Engineer: The target is a response regulator transcription factor from Campylobacter fetus, possibly just one domain of it, and the binder is a nanobody.

Target sequence: MRLGKLKGFDILVVEDCYMARTALKLGLKQYCRCYYEASNGSKGIEIFKNHKIDIIITGIHMPLLNGLEMIEDIKKVKPQQSFIVITSYDTL

Starting nanobody: DVQLVESGGGLVQAGGSLRLSCAASGFTLDVLVMYWGRQAPGKGREWVSGIIVVTGYAAYASSVKGRFTISRDNAKNTLYLQMNNLKPEDTALYYCVKPDDDLPIIVLNAIYDGYWGQGTQVTVSS

A model of the two together, with the target as the first chain:
């Protein structure tokens, strides 16, 4: 993905943890043309459908629709959508 | 043509600091994510830190959080790792990593595939 020279880019952040969502906003918003956030995958999909989104940044474990389910649903509509995943798992 | 050349490693006493550099060529540092990884003697490769390049937002392995800082300078096409309060268990060959461009999903806090540099050795004596 390339940074736009004149227009910038639109980011959607989907993260249920308030602290994580706030940290991402502080680090990202000033670099975006438009910044969107959602606290769950269902709201994330709604925003994706109503706006042009260049990058989706998402956690995995969220109530209702989790991040992997959201990614699969969005890829059915736009297979080339860019995602960055932030996992909370240190596991195995 | 993708090349990553790490430098800045060396021998340092516990509690000391080092700053690693990764000079990138064959691509511009405008990718989604870049990483630092490391490999201790006799062990597998381990994710250390990742950065969302466009914003500078970073994540760290729990073992290094609070001590290491990833950053980049787009004008110099260079990734950095500032390492403070070094411990003997930080002894490893340190690599910068570029994710594979063909992957539609990139994980910030793990490395699954990508281009690795040759590495720079960090040795921390007790």
């Amino acid at each position: 993905m390339r940074l736009g020279k004149l227009k910038g880019f639109d980011i959607l952040v989907v993260e249920d943890c308030y602290m994580a969502r706030t940290a991402l906003k502080l680090g990202l918003k000033q670099y975006c043309r438009c910044y969107y956030e959602a606290s769950n995958g269902s709201k994330g999909i709604e925003i994706f459908k109503n706006h042009k989104i260049d990058i989706i940044i998402t956690g995995i474990h969220m109530p209702l629709l989790n991040g992997l389910e959201m990614i699969e649903d969005i890829k059915k509509v736009k297979p080339q959508q860019s995602f960055i995943v932030i996992t909370s798992y240190d596991t195995l | 043509d993708v090349q990553l050349v790490e430098s800045g490693g060396g021998l340092v006493q516990a509690g000391g600091s080092l700053r690693l550099s990764c000079a990138a060529s064959g691509f511009t540092l405008d990718v989604l994510v870049m990483y630092w990884g490391r490999q201790a003697p006799g062990k597998g490769r381990e994710w250390v830190s990742g950065i969302i390049v466009v914003t500078g937002y970073a994540a760290y392995a729990s073992s290094v959080k609070g001590r290491f800082t990833i950053s980049r300078d787009n004008a110099k096409n260079t990734l950095y790792l500032q390492m403070n309060n070094l411990k003997p268990e930080d002894t490893a060959l340190y690599y910068c990593v570029k994710p594979d461009d063909d992957l539609p999903i990139i994980v910030l806090n793990a490395i699954y595939d990508g281009y690795w540099g040759q590495g720079t050795q960090v040795t921390v004596s007790s």

What is the site like?

Analyst: It is largely hydrophobic, with the target's F83 to I86 strand and helical residues such as L24, L28, Y31 and I71. Numbering is sequential along each chain, with no antibody scheme. All structures and binding outcomes here are computed, and none is measured.

Engineer: In the binder's CDR2, V54 rests on target L3 and F9, and T55 on target L28 and Y31. What happens with V54->W and T55->Y?

Analyst: Predicted affinity falls sharply, so the starting design stays. No reliable binding pose emerges. Two aromatic side chains may be too bulky for this helical surface.

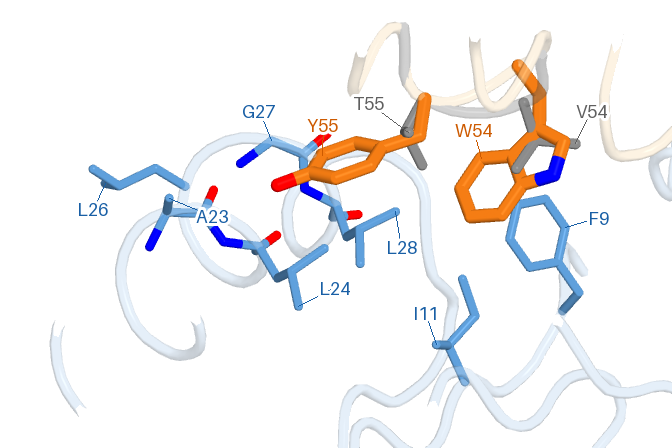
Binder V54->W and T55->Y overlaid on the earlier pose near target F9, L24 and L28, with old side chains gray, new ones orange and target residues blue. The close-ups each come from a single predicted structure, whose polar contacts are dashed; the text counts only contacts that most of the models share.

Engineer: P104 in CDR3 only grazes target K75, Q81, S82 and F83. What about P104->T?

Analyst: Predicted binding is improved, making this the best design so far. T104 hydrogen-bonds to target K75, lies against Q80 and forms a backbone hydrogen bond with F83. Binder I105 also gains contact with target K75. Threonine offers a hydroxyl and the backbone NH that proline lacks, which probably extends the loop's pairing with the target strand.

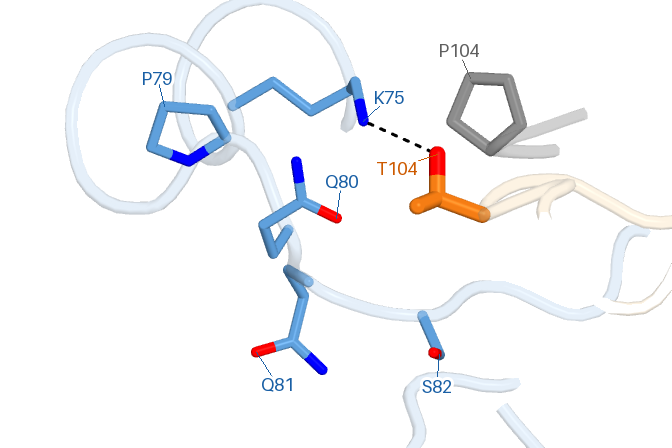
Binder P104->T beside target K75, Q80 and S82.

Engineer: Binder D101 has a salt bridge to target R2 and a backbone hydrogen bond to M1. Suppose D101->T comes with T104->R, replacing that new partner of target K75?

Analyst: Predicted affinity decreases. T101 has no lasting contact, and R104 keeps only the backbone bond to target F83. Losing the salt bridge could be responsible, as could putting a positive charge near target K75.

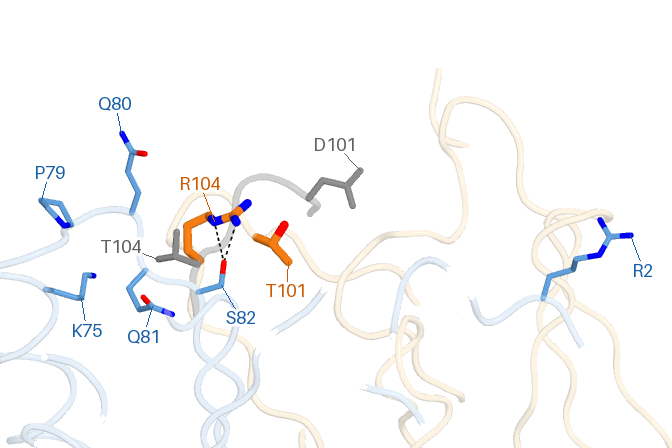
Binder D101->T and T104->R with target R2, K75 and Q80.

Engineer: How about F27->D with I52->W? F27 in CDR1 brushes target R2, while I52 in CDR2 sits against target I84.

Analyst: Predicted binding is greatly reduced, and the nanobody cannot be placed with confidence. Tryptophan may crowd the target strand, or aspartate may unsettle CDR1 by replacing a ring that often supports that loop.

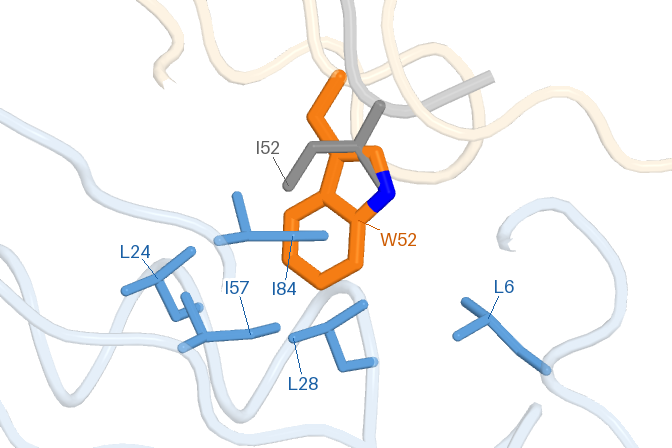
Binder I52->W among target L24, L28 and I84.

Engineer: In the best design so far, V54 touches target L6, and T55 still meets target L28 and Y31. What do V54->I and T55->R do?

Analyst: Predicted affinity falls steeply, with no dependable pose. A long, charged arginine plausibly suits this nonpolar patch poorly, though isoleucine's extra bulk could also matter.

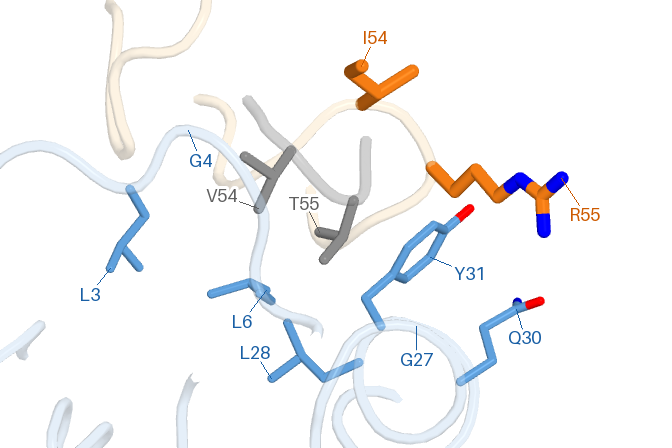
Binder V54->I and T55->R overlaid on the earlier pose near target L6, L28 and Y31.

Engineer: And V54->S with Y57->D, where the old side chains contact target L6 and L24, respectively?

Analyst: There is a large decrease in predicted affinity, and the pose is uncertain. Both replacements put smaller, more polar groups opposite leucines, probably giving up hydrophobic burial. Burying aspartate would also mean stripping water from a charge.

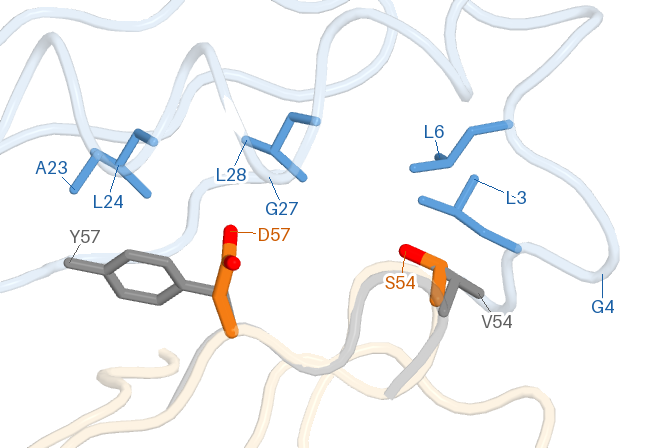
Binder V54->S and Y57->D overlaid on the earlier pose near target L6 and L24.

Engineer: Binder Y57 covers target L24, and binder T104 engages target K75, Q80 and F83. What follows from Y57->R and T104->L?

Analyst: Predicted binding is strongly reduced. With no trustworthy pose, the cause is an inference: arginine brings charge to a hydrophobic spot, and leucine has no hydroxyl to offer target K75.

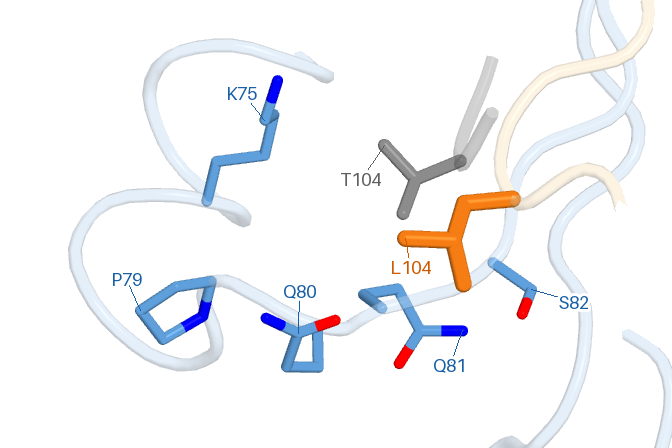
Binder T104->L near target K75 and Q80.

Engineer: What about F27->I alone, given the ring's marginal contact with target R2?

Analyst: Predicted binding is essentially unchanged, so the best design so far still carries only P104->T. I27 makes no persistent contact, suggesting that the ring contributes little directly to the interface.

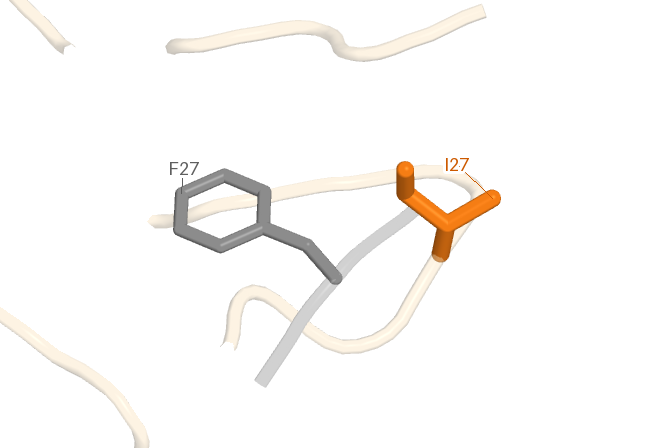
Binder F27->I, with the old binder overlaid on the new pose and no target residue close enough to draw.

Engineer: Binder T28 skims target R2, while N109 in CDR3 hydrogen-bonds to target T87 and T91. How do T28->W and N109->L fare?

Analyst: Predicted affinity falls. W28 finds no steady partner, and L109 touches target T87 and L92 without the hydrogen bonds. The pose shifts, and binder T55 loses target Y31. Either the lost bonds or the shift might account for it.

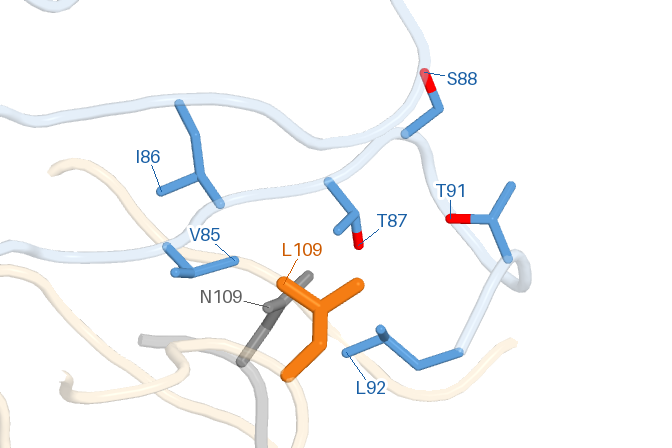
Binder N109->L beside target T87, T91 and L92.

Engineer: Take T55->M with V107->F. Binder T55 lies on target L28 and Y31, and V107 in CDR3 hardly reaches target V85.

Analyst: Predicted affinity rises, and both replacements carry forward. M55 stretches across target L24, G27 and L28, while F107 settles onto target V85. The pose shifts, bringing binder V54 onto target Y31 and loosening binder I52 from target I84. The larger nonpolar side chains probably fill the surface better, but their contributions cannot be separated here.

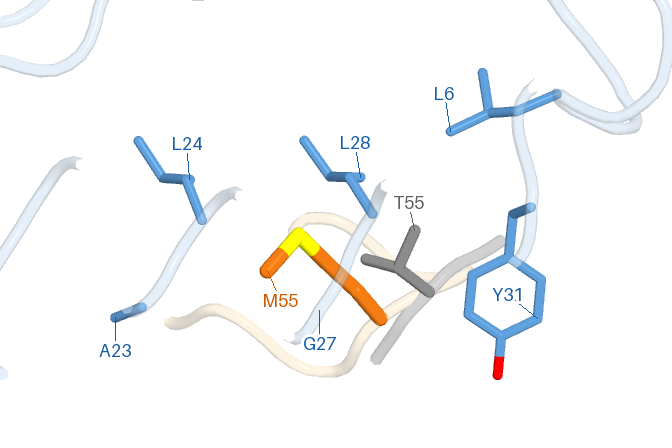
Binder T55->M with target L24, G27, L28 and Y31.

Engineer: Binder L103 has only a glancing contact with target M1. What does L103->N do?

Analyst: It leaves predicted binding about unchanged and is not kept. N103 has no stable contact, so this position seems peripheral.

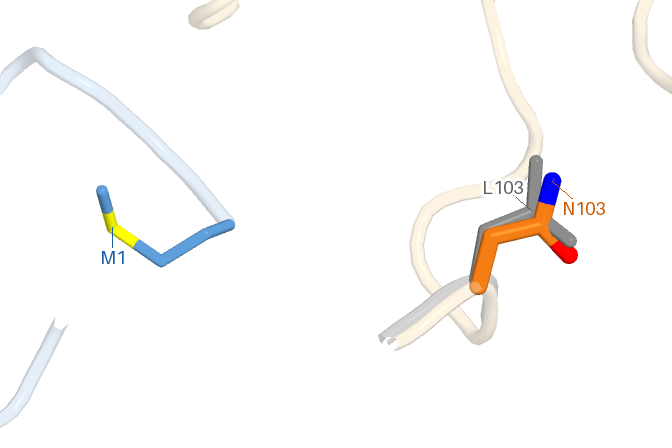
Binder L103->N near target M1.

Engineer: What about A59->H with T104->W? Binder A59 has no regular target contact, whereas T104 still holds target K75, Q80 and F83.

Analyst: Predicted affinity decreases sharply, and no convincing pose remains. Like arginine and leucine, tryptophan may fit poorly where a small hydroxyl-bearing residue sat. Each of those came with a second replacement, though, so H59 could share the blame.

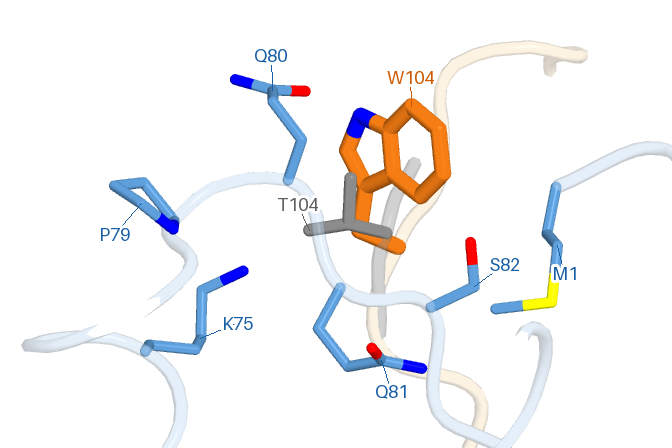
Binder T104->W overlaid on the earlier pose near target K75, Q80 and Q81.

Engineer: Binder V31 just reaches target G4, and I52 now only grazes target I84. What comes of V31->I and I52->L?

Analyst: Predicted affinity increases, and this becomes the best design so far. I31 lightly touches target M1, and L52 brushes target L24 and I84. Such faint contacts do not explain the gain.

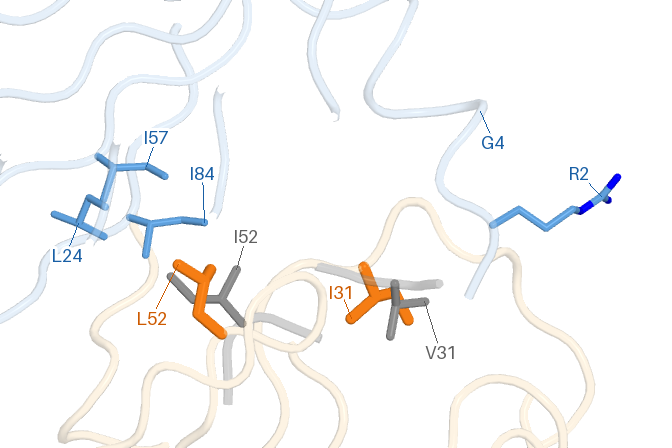
Binder V31->I and I52->L with target G4, L24 and I84.

Engineer: Binder F107 rests against target V85. What if the only replacement is F107->L?

Analyst: Predicted binding is reduced. L107 still meets target V85, but binder I105 loses target I71. This isolates a preference for phenylalanine over leucine, perhaps because the ring helps seat CDR3 in the current pose.

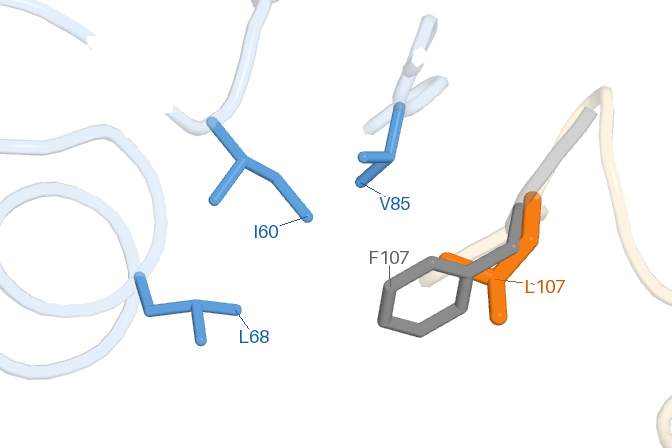
Binder F107->L among target I60, L68 and V85.

Engineer: And L29->A, at a CDR1 position with no consistent target contact?

Analyst: Predicted binding is effectively unchanged, and leucine stays. A29 does not engage the target either, which likely explains the indifference.

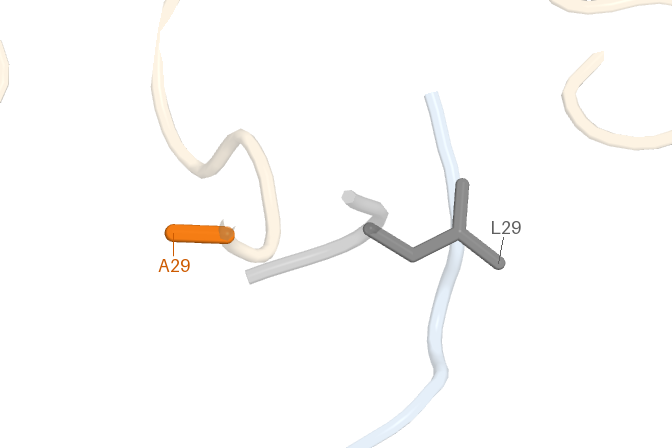
Binder L29->A, with the old binder overlaid on the new pose and no target residue within drawing range.

Engineer: Binder M55 spans target L24, G27 and L28, and F107 covers target V85. How about M55->V with F107->V?

Analyst: With that pair, predicted affinity falls. V55 keeps target G27 and L28 but misses L24. V107 still touches target V85, yet binder I105 again loses target I71. Valine is hydrophobic but may be too short at one or both positions.

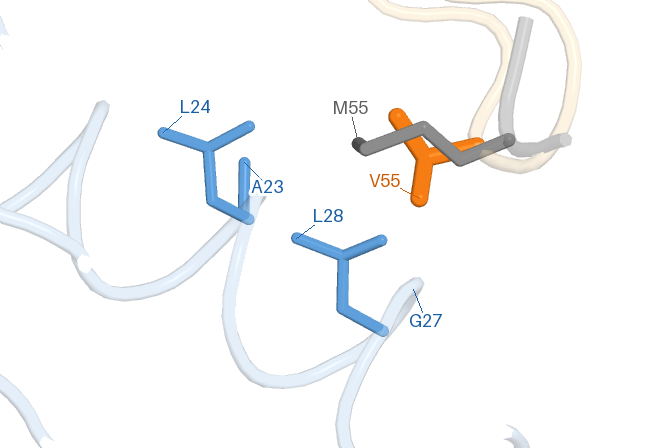
Binder M55->V beside target L24, G27 and L28.

Engineer: Binder V53 has no sustained contact, and N109 now simply leans on target T87. What do V53->W and N109->T give?

Analyst: Predicted binding is roughly unchanged, and neither is kept. W53 gains no steady contact, and T109 only skims target T87. Position 53 probably has room for bulk, and the asparagine seems dispensable in this pose.

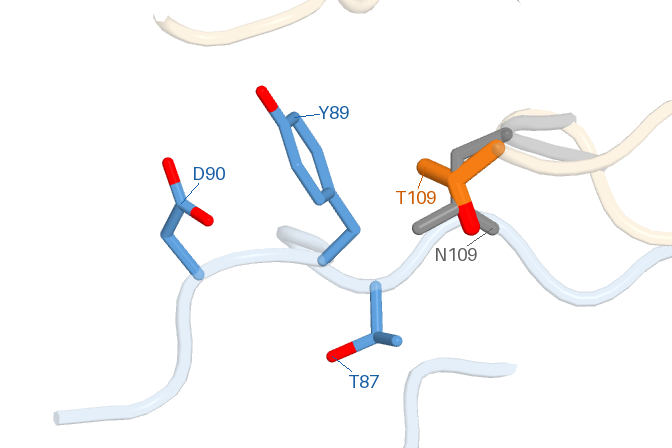
Binder N109->T near target T87, Y89 and D90.

Engineer: Binder L32 nestles against target L6 and I84, and binder I105 against target I71, K75 and F83. What about L32->Y with I105->S?

Analyst: Predicted binding is greatly reduced. The pose shifts, with Y32 now against target R2 and binder I31 against target L6. S105 hydrogen-bonds to target K75 but gives up I71 and F83. The new contacts apparently cannot repay the hydrophobic packing lost at both positions.

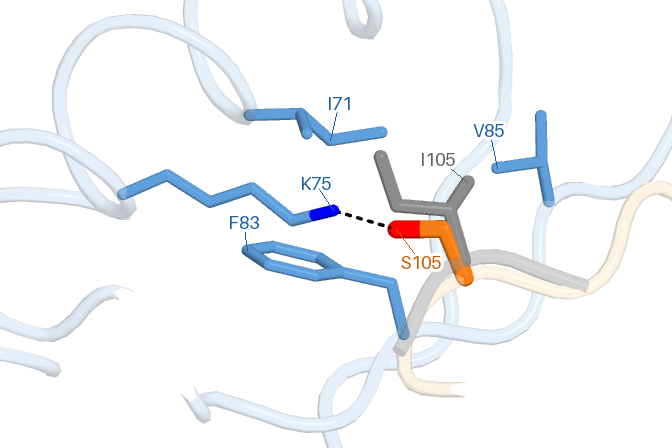
Binder I105->S with target I71, K75 and F83.

Engineer: Which design is best overall?

Analyst: The one carrying V31->I, I52->L, T55->M, P104->T and V107->F. Its predicted binding is greatly improved over the start, and its modelled interface is moderately confident.

Final nanobody: DVQLVESGGGLVQAGGSLRLSCAASGFTLDILVMYWGRQAPGKGREWVSGILVVMGYAAYASSVKGRFTISRDNAKNTLYLQMNNLKPEDTALYYCVKPDDDLTIIFLNAIYDGYWGQGTQVTVSS

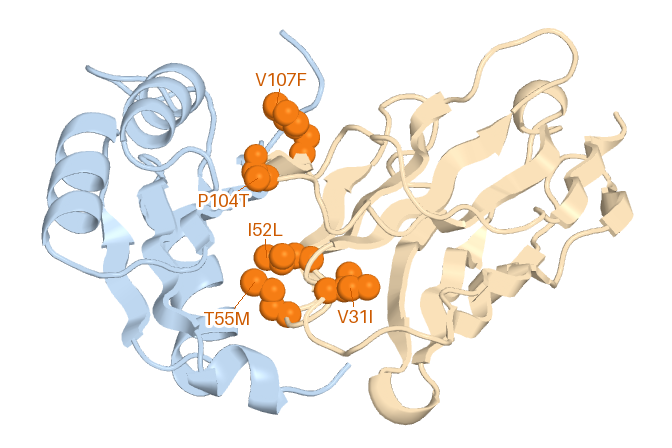
The whole final complex, with the target pale blue, the binder pale orange and side chains that differ from the start as orange spheres.

Engineer: So what does this target want from a binder?

Analyst: The predictions favor a CDR3 that pairs with the target strand, using the backbone of binder T104, I106 and L108 to bond with target F83 and V85. At 104 they favor threonine, which also hydrogen-bonds to target K75. Beside it, they favor a hydrophobic residue at 105 against target I71 and F83, and phenylalanine at 107 over target V85.

In the other loops, they favor nonpolar surfaces of fitting size: binder L32 and V33 on target I84, binder V54 between target L6 and Y31, a long binder M55 across target L24, G27 and L28, and binder Y57 on target L24.

They disfavor charge at binder positions 55 and 57, paired aromatics at 54 and 55, proline or bulk at 104, and smaller side chains at 105 and 107. Most of those warnings rest on paired replacements, so the preferences for threonine over proline at 104 and phenylalanine over leucine at 107 are the firmest.